# Side-chain substitutions in a nanobody against a Planctomycetia carrier domain

The target is a carrier domain-containing protein from Planctomycetia, possibly just one domain of it, and the binder is a 116-residue nanobody. All structures and binding effects described here come from computation, and none has been measured at the bench.

Target sequence: MIPSPTAPDDLAAAMPAVVDLIRSVSEKARTRIIQPETLLLEELALDSLDMVRVVMLMEDRHGVSIDLDEVADMRTAGDVARSLAREARAAA

Starting nanobody: EVQLVESGGGLVQPGRSLTLSCAASGFTVSTWNMGWYRQAPGKQRELVAAIVRTLILYADSVKGRFTISRDNAKNSIYLQMNSLRPEDTALYYCAAKKLGSDERYWGQGTQVTVSS

Backbone model:
């Protein structure tokens, strides 16, 4: 089966939550414009510890469970949003 | 005992609207994941709309036409279905899942039939 992992509307639905999560973890991100293509490390300076905090908040605030292997593949804010939307559908 | 009771289904003409209700007992709807699923004859049950914490998600086929909502005072969720089409004909189920649990609870379903 070819998963259609995240439709464009799912990404749009999850992006505001992801922006709030990122801004909760990073003061530098609080005034930044964050788009799906925004790079987590290079543009927002989120290192691996910051990303663990993002995932912990995501699981806490949204009632989802994120695979730690998936975290290593998150390069953009959109990657985070796609993971959130996918897990939220599974959690529904 | 967790229970979900759907109501509001019926026979309607294309283009008309219906509101489905799901009354929950045994838990608080604001603290669980809530959703509407539907199953047409010969097809698998599919997610129609869900509320997961602050996220509201819809199937592509219903975006812009259906709206899920929650009323915490009545411990209920709703599905407002506008611009109904024959392909929306299905048995509609309310579903609930406690955060962090693998167990999903289902109502008995309410039939929606859209026919000219």
């Amino acid at each position: 089966m070819i998963p259609s992992p995240t439709a464009p509307d799912d990404l749009a639905a999850a992006m505001p939550a992801v922006v709030d999560l990122i801004r909760s973890v990073s003061e530098k991100a609080r005034t930044r414009i964050i788009q799906p293509e925004t790079l987590l490390l290079e543009e927002l300076a989120l290192d691996s510890l910051d990303m663990v905090r993002v995932v912990m908040l995501m699981e806490d605030r949204h009632g989802v469970s994120i695979d730690l292997d998936e975290v290593a593949d998150m390069r953009t804010a959109g990657d985070v949003a796609r993971s959130l939307a996918r897990e939220a559908r599974a959690a529904a | 005992e967790v229970q979900l009771v759907e109501s509001g289904g019926g026979l309607v003409q294309p283009g008309r609207s219906l509101t489905l209700s799901c009354a929950a007992s045994g838990f608080t709807v604001s603290t669980w994941n809530m959703g509407w699923y539907r199953q047409a004859p010969g097809k698998q049950r599919e997610l129609v709309a869900a509320i997961v914490r602050t996220l509201i998600l819809y199937a592509d086929s219903v975006k812009g036409r259906f709206t899920i909502s929650r009323d915490n005072a009545k411990n209920s969720i709703y599905l407002q279905m506008n611009s109904l089409r024959p392909e929306d004909t299905a048995l509609y189920y309310c579903a609930a899942k406690k955060l962090g649990s693998d167990e999903r609870y289902w109502g008995q379903g309410t039939q929606v039939t859209v026919s000219s």

Residues are numbered sequentially along each chain, not by an antibody scheme.

The nanobody sits against the end of the target's last helix. Binder residues Asn33 in CDR1, Tyr37 in the framework and Arg104 in CDR3 form hydrogen bonds to the target backbone from Ala90 to Ala92. In CDR2, Val52, Leu55 and Leu57 cover an alanine-rich surface, while Arg53 reaches the target's Arg61 and His62. Each variant is built on the running best, initially this design, and compared with it.

## Tyr58Pro

The backbone of Tyr58 in CDR2 forms a hydrogen bond with target Arg89. Proline here is predicted to diminish binding. The variant has no reliable pose, but proline lacks an amide hydrogen and restricts the backbone, which could disturb that bond.

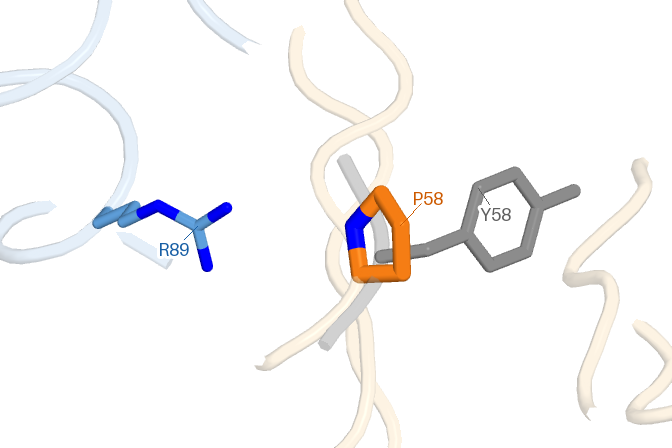
Tyr58Pro beside target Arg89, with the old side chain gray, the new one orange and target residues blue. These views use one predicted model apiece and draw its polar contacts as dashes; the text follows the consensus of the predictions, so the two can differ.

## Asn33Phe and Val52Leu

Binder Asn33 bonds to the backbone of target Ala91, and Val52 rests against target Ala88 and Ala92. Substituting phenylalanine and leucine is computed to be unfavorable. The new contacts are uncertain. Both side chains grow, so crowding is plausible, though neither can be singled out.

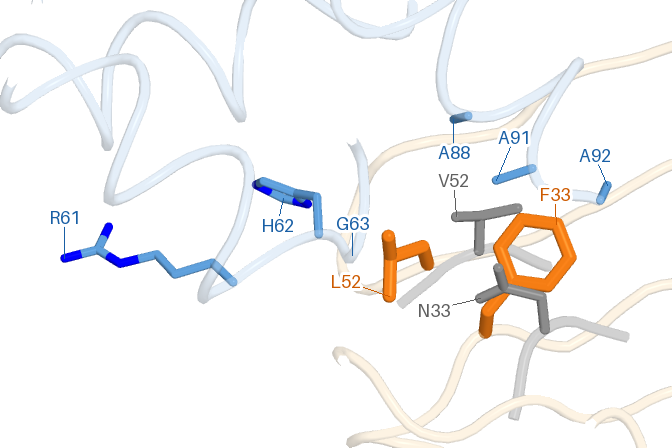
Asn33Phe and Val52Leu near target His62, Ala88, Ala91 and Ala92.

## Leu57Thr

Leu57 in CDR2 lies across the target's Asp10, Ala88 and Arg89. A threonine in its place is predicted to diminish binding. No dependable pose emerges, but a shorter, more polar side chain probably covers this patch less well.

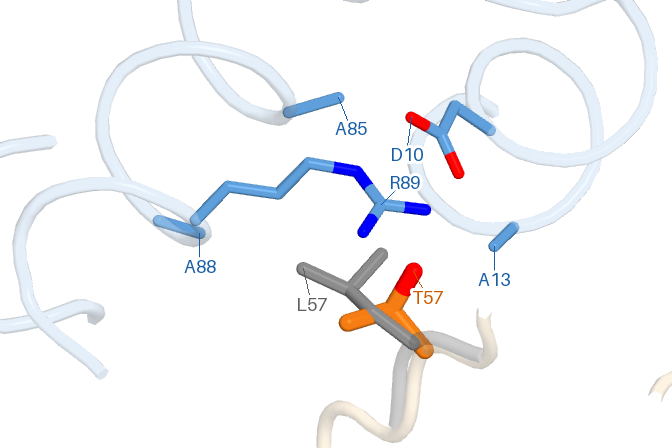
Leu57Thr laid onto the earlier pose, near target Asp10, Ala88 and Arg89.

## Lys97Arg

Lys97 in CDR3 leans on target Ala91. Changing it to arginine is predicted to boost binding, and this variant becomes the running best. Arg97 keeps the contact and adds a hydrogen bond to the backbone of target Ala90. Carbonyls at the end of a helix often lack partners, and arginine's longer reach and broad guanidinium group probably serve them better.

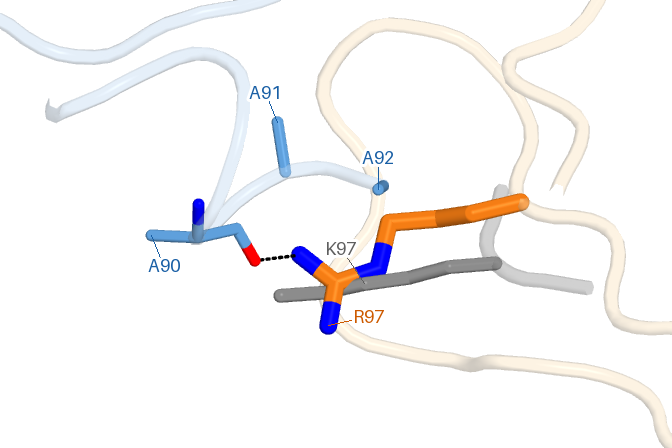
Lys97Arg beside target Ala90, Ala91 and Ala92.

## Tyr58Glu

Glutamate replaces binder Tyr58, whose backbone bonds to target Arg89. The substitution is computed to be unfavorable. An acid near an arginine might look attractive, but there is no trustworthy pose to show a salt bridge, and the original backbone contact does not explain the loss.

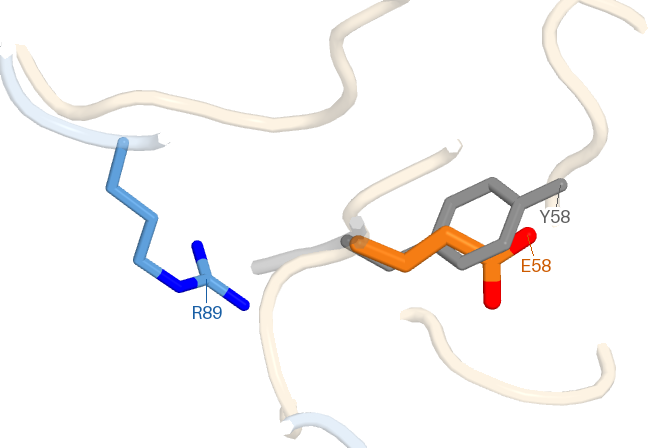
Tyr58Glu beside target Arg89.

## Val52Ile

Binder Val52, which touches target Ala88 and Ala92, gains one carbon as isoleucine. This is predicted to diminish binding sharply. The variant cannot be placed with confidence, but such a penalty for so small an addition suggests a tight space.

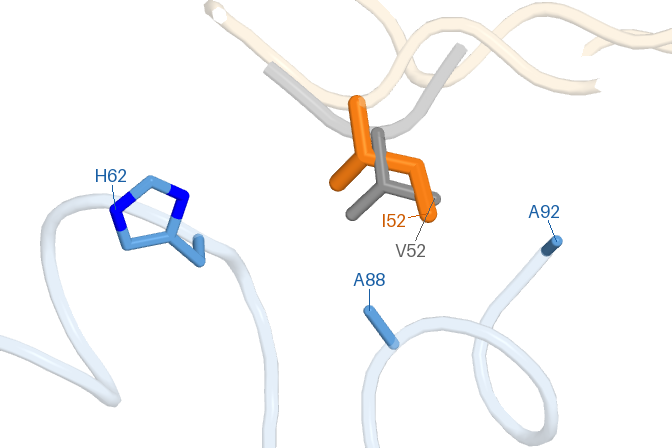
Val52Ile among target His62, Ala88 and Ala92.

## Arg53Lys

Binder Arg53 contacts target Arg61 and His62 and forms a hydrogen bond to the Arg61 backbone. With lysine, predicted binding is essentially unchanged, so the running best keeps arginine. Lys53 touches only His62, which suggests that the contacts with Arg61 bring little net benefit.

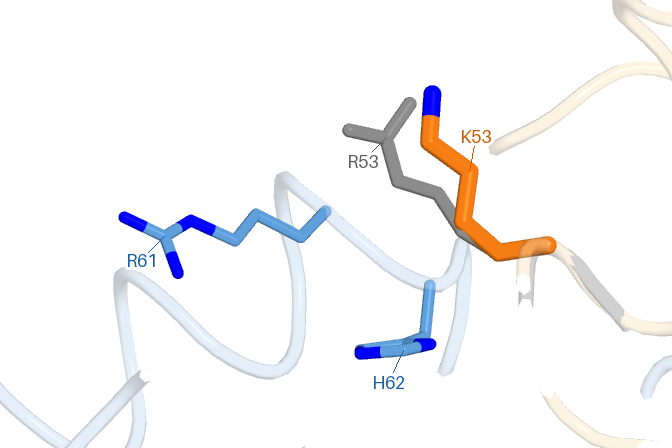
Arg53Lys beside target Arg61 and His62.

## Asn33Met

Methionine takes the place of binder Asn33, a hydrogen-bond partner of the target's Ala91 backbone. The result is computed to be strongly unfavorable. Its geometry is unresolved, but methionine cannot donate a side-chain hydrogen bond and may also be too long.

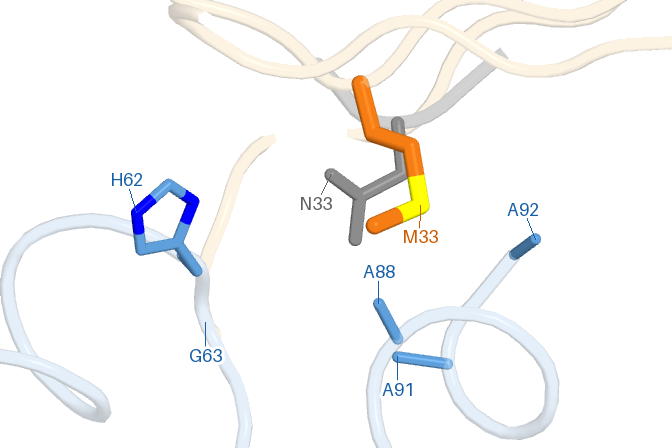
Asn33Met near target His62, Gly63, Ala91 and Ala92.

## Leu57Glu and Arg104Lys

Binder Leu57 covers target Asp10, Ala88 and Arg89, while Arg104 bonds to the target backbone at Ala90 and Ala92. Together, glutamate and lysine are predicted to diminish binding greatly, leaving no convincing pose. Glutamate may repel Asp10, and lysine may not span both backbone sites, but their effects cannot be separated.

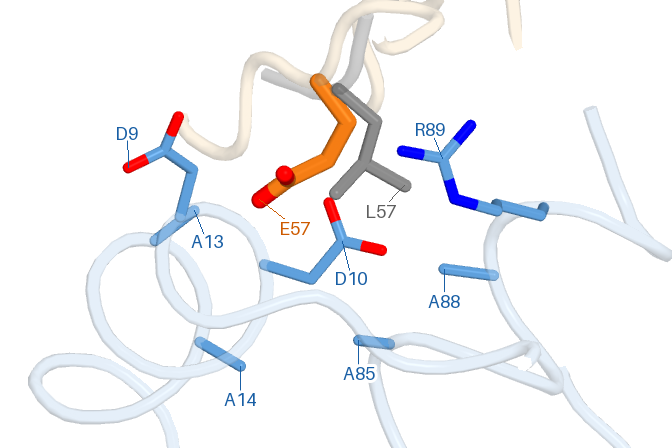
Leu57Glu laid onto the earlier pose, near target Asp9, Asp10, Ala88 and Arg89.

## Leu55Trp and Tyr58Glu

Tryptophan replaces binder Leu55, which touches target Ala14 and Leu84, and glutamate replaces Tyr58, whose backbone bonds to target Arg89. The pair is computed to be highly unfavorable, and its placement is uncertain. Tyr58Glu alone costs less, so the bulky tryptophan probably adds a penalty of its own.

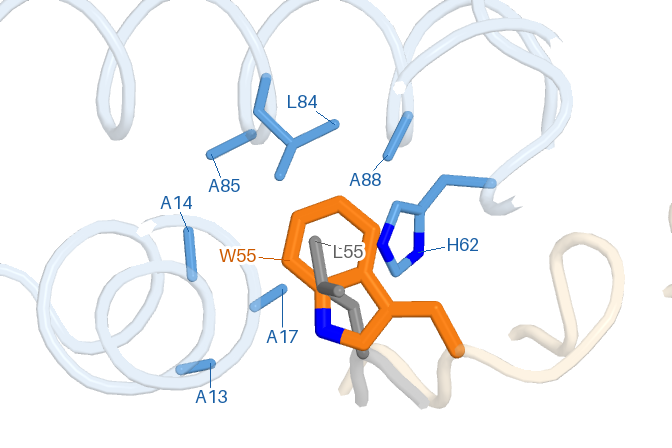
Leu55Trp near target Ala13, Ala14, Ala17, His62 and Leu84.

## Arg53Tyr and Leu57Asn

Binder Arg53, beside target Arg61 and His62, becomes tyrosine, and Leu57, over target Asp10, Ala88 and Arg89, becomes asparagine. These substitutions are predicted to diminish binding substantially. No contacts can be assigned reliably. Lost nonpolar coverage at position 57 would fit the threonine result, although tyrosine may contribute too.

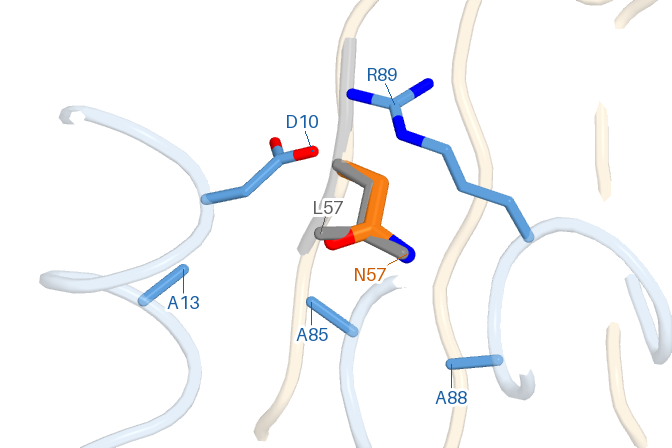
Leu57Asn laid onto the earlier pose, near target Asp10, Ala88 and Arg89.

## Gly100Gln

Gly100 in CDR3 only grazes target Gly63. Glutamine is computed to be about neutral and is not carried forward. It just brushes target Glu59, so this position appears to lie at the fringe of the interface.

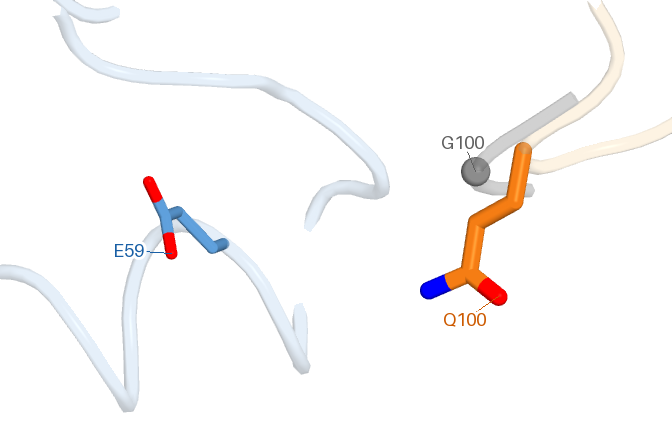
Gly100Gln near target Glu59.

## Gly100His and Arg104Met

Histidine replaces binder Gly100, at the edge of target Gly63, and methionine replaces Arg104, which bonds to the backbone of target Ala90 and Ala92. The combination is computed to be unfavorable and has no well-defined pose. Methionine cannot make arginine's hydrogen bonds, a likely cost, but histidine's part is unknown.

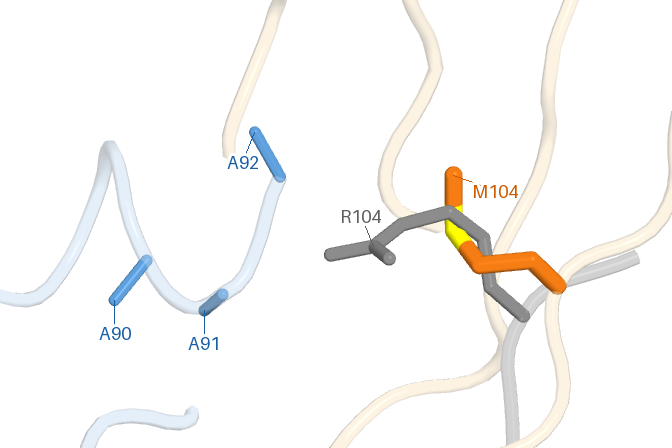
Arg104Met beside target Ala90, Ala91 and Ala92.

## Arg104Ile

Here binder Arg104, the partner of the target's Ala90 and Ala92 backbone, changes alone. Isoleucine is predicted to diminish binding. Although the pose is uncertain, the result supports the idea that the target's chain end prefers a long, positively charged hydrogen-bond donor.

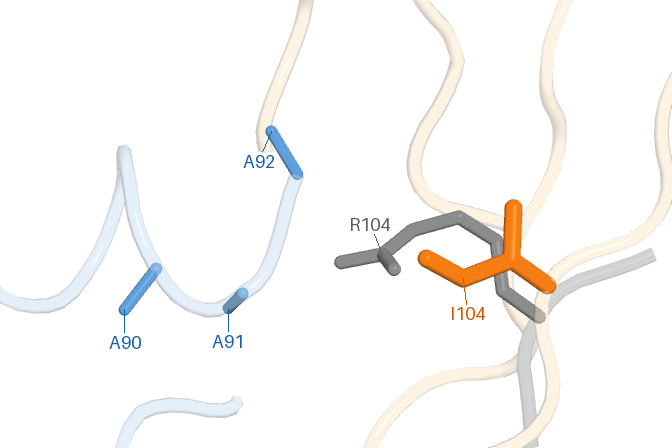
Arg104Ile beside target Ala90, Ala91 and Ala92.

## Leu57Tyr

Tyrosine puts an aromatic ring where binder Leu57 meets target Asp10, Ala88 and Arg89. This is computed to be very unfavorable. No reliable structure shows why, but the ring may be too large and rigid for a spot that fits leucine.

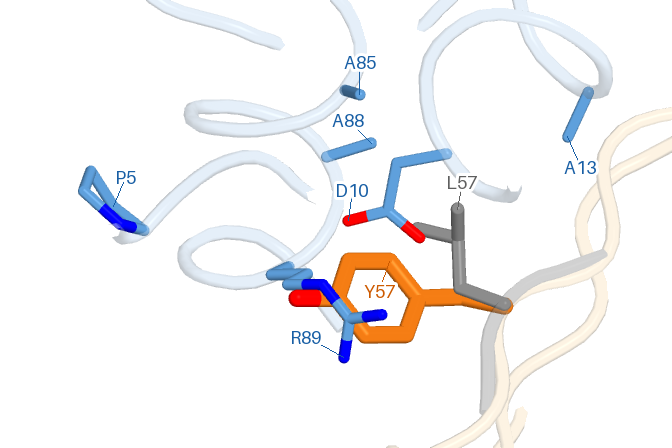
Leu57Tyr laid onto the earlier pose, near target Pro5, Asp10, Ala88 and Arg89.

## Val52Met and Leu57Asp

Binder Val52 and Leu57 share target Ala88, with the valine also touching Ala92 and the leucine Asp10 and Arg89. Switching them to methionine and aspartate is predicted to diminish binding severely. The arrangement is unresolved, and crowding at position 52, repulsion from target Asp10, or both could be responsible.

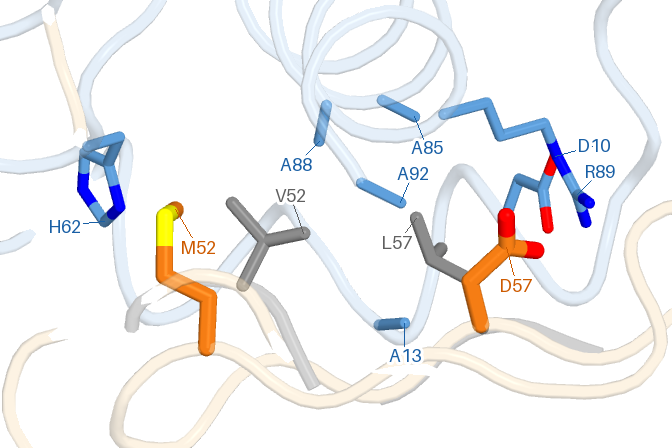
Val52Met and Leu57Asp laid onto the earlier pose, near target Asp10, His62, Ala88, Arg89 and Ala92.

## Arg53Gln

Glutamine replaces binder Arg53, which lies against target Arg61 and His62 and bonds to the Arg61 backbone. The substitution is predicted to boost binding greatly, and it joins Lys97Arg in the running best.

Gln53 retains only the His62 contact, just as lysine does, so contacts alone do not explain the gain. Charge may: arginine and lysine both put a positive group near target Arg61, whereas neutral glutamine can touch His62 without that repulsion.

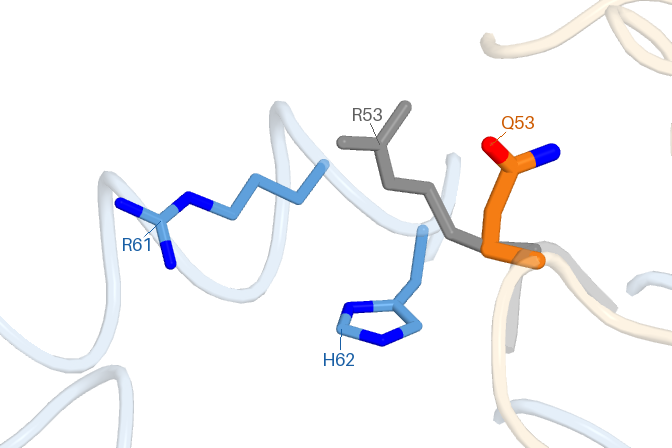
Arg53Gln beside target Arg61 and His62.

## Leu55Ile and Ala59Gln

Binder Leu55 contacts target Ala14 and Leu84, while binder Ala59 makes only glancing contact with target Arg89. Isoleucine and glutamine together are computed to be favorable, and both enter the running best.

Ile55 keeps leucine's partners and adds target Ala13, Ala17 and His62, while Gln59 still only skims Arg89. Elsewhere, binder Leu57 gains contact with target Ala85, and binder Lys63 forms a salt bridge with target Asp10. A closer overall fit is a plausible reason, but neither substitution is tested alone.

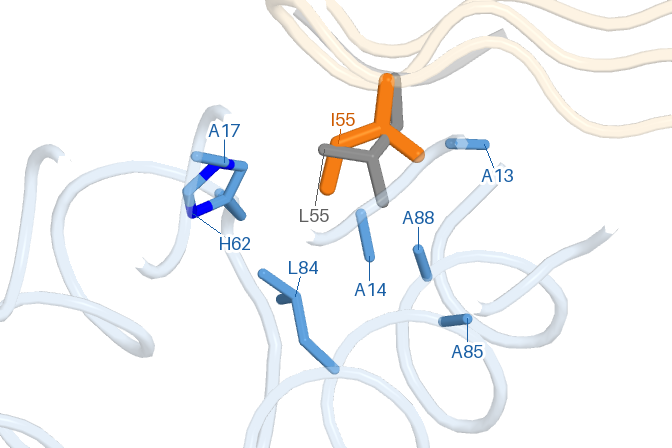
Leu55Ile among target Ala13, Ala14, Ala17, His62 and Leu84.

## Arg53Gln, Leu55Ile, Ala59Gln and Lys97Arg together

The best design overall carries these four substitutions: EVQLVESGGGLVQPGRSLTLSCAASGFTVSTWNMGWYRQAPGKQRELVAAIVQTIILYQDSVKGRFTISRDNAKNSIYLQMNSLRPEDTALYYCAARKLGSDERYWGQGTQVTVSS

Together they are predicted to boost binding far above that of the starting design, and the interface is modelled with confidence. Some unchanged binder residues have different partners: Asn33 now bonds to the backbone of target His62 instead of Ala91, Val52 also touches His62, and Lys63 pairs with target Asp10 instead of Asp9.

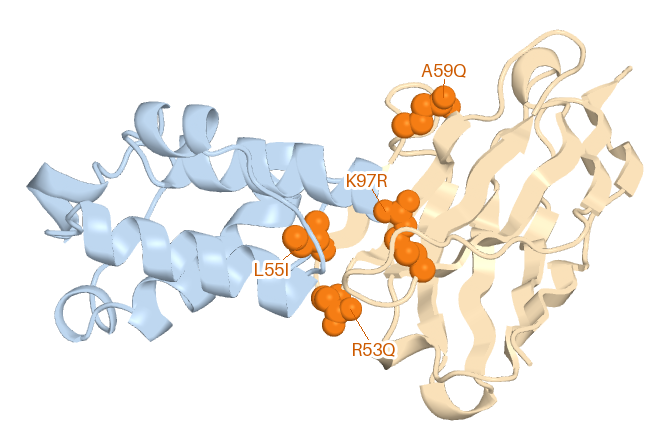
The whole final complex, with the target pale blue, the binder pale orange and side chains that differ from the start as orange spheres.

## What this target wants from a binder

The predictions favor hydrogen-bond donors facing the target's exposed backbone. Arginine at binder positions 97 and 104 suits the chain end from Ala90 to Ala92, where Tyr37 also bonds, and position 33 prefers small, polar asparagine to the larger nonpolar residues tried.

Over the alanine-rich helices, they favor aliphatic side chains of closely matched shape: valine at binder position 52, leucine at 57, and isoleucine at 55, the last tested only alongside Gln59. Position 53, next to target Arg61, does best with neutral glutamine, and position 58 with tyrosine.

They argue against extra bulk at 52 and probably 55, polar, acidic or aromatic residues at 57, proline or glutamate at 58, and nonpolar replacements at 33 and 104.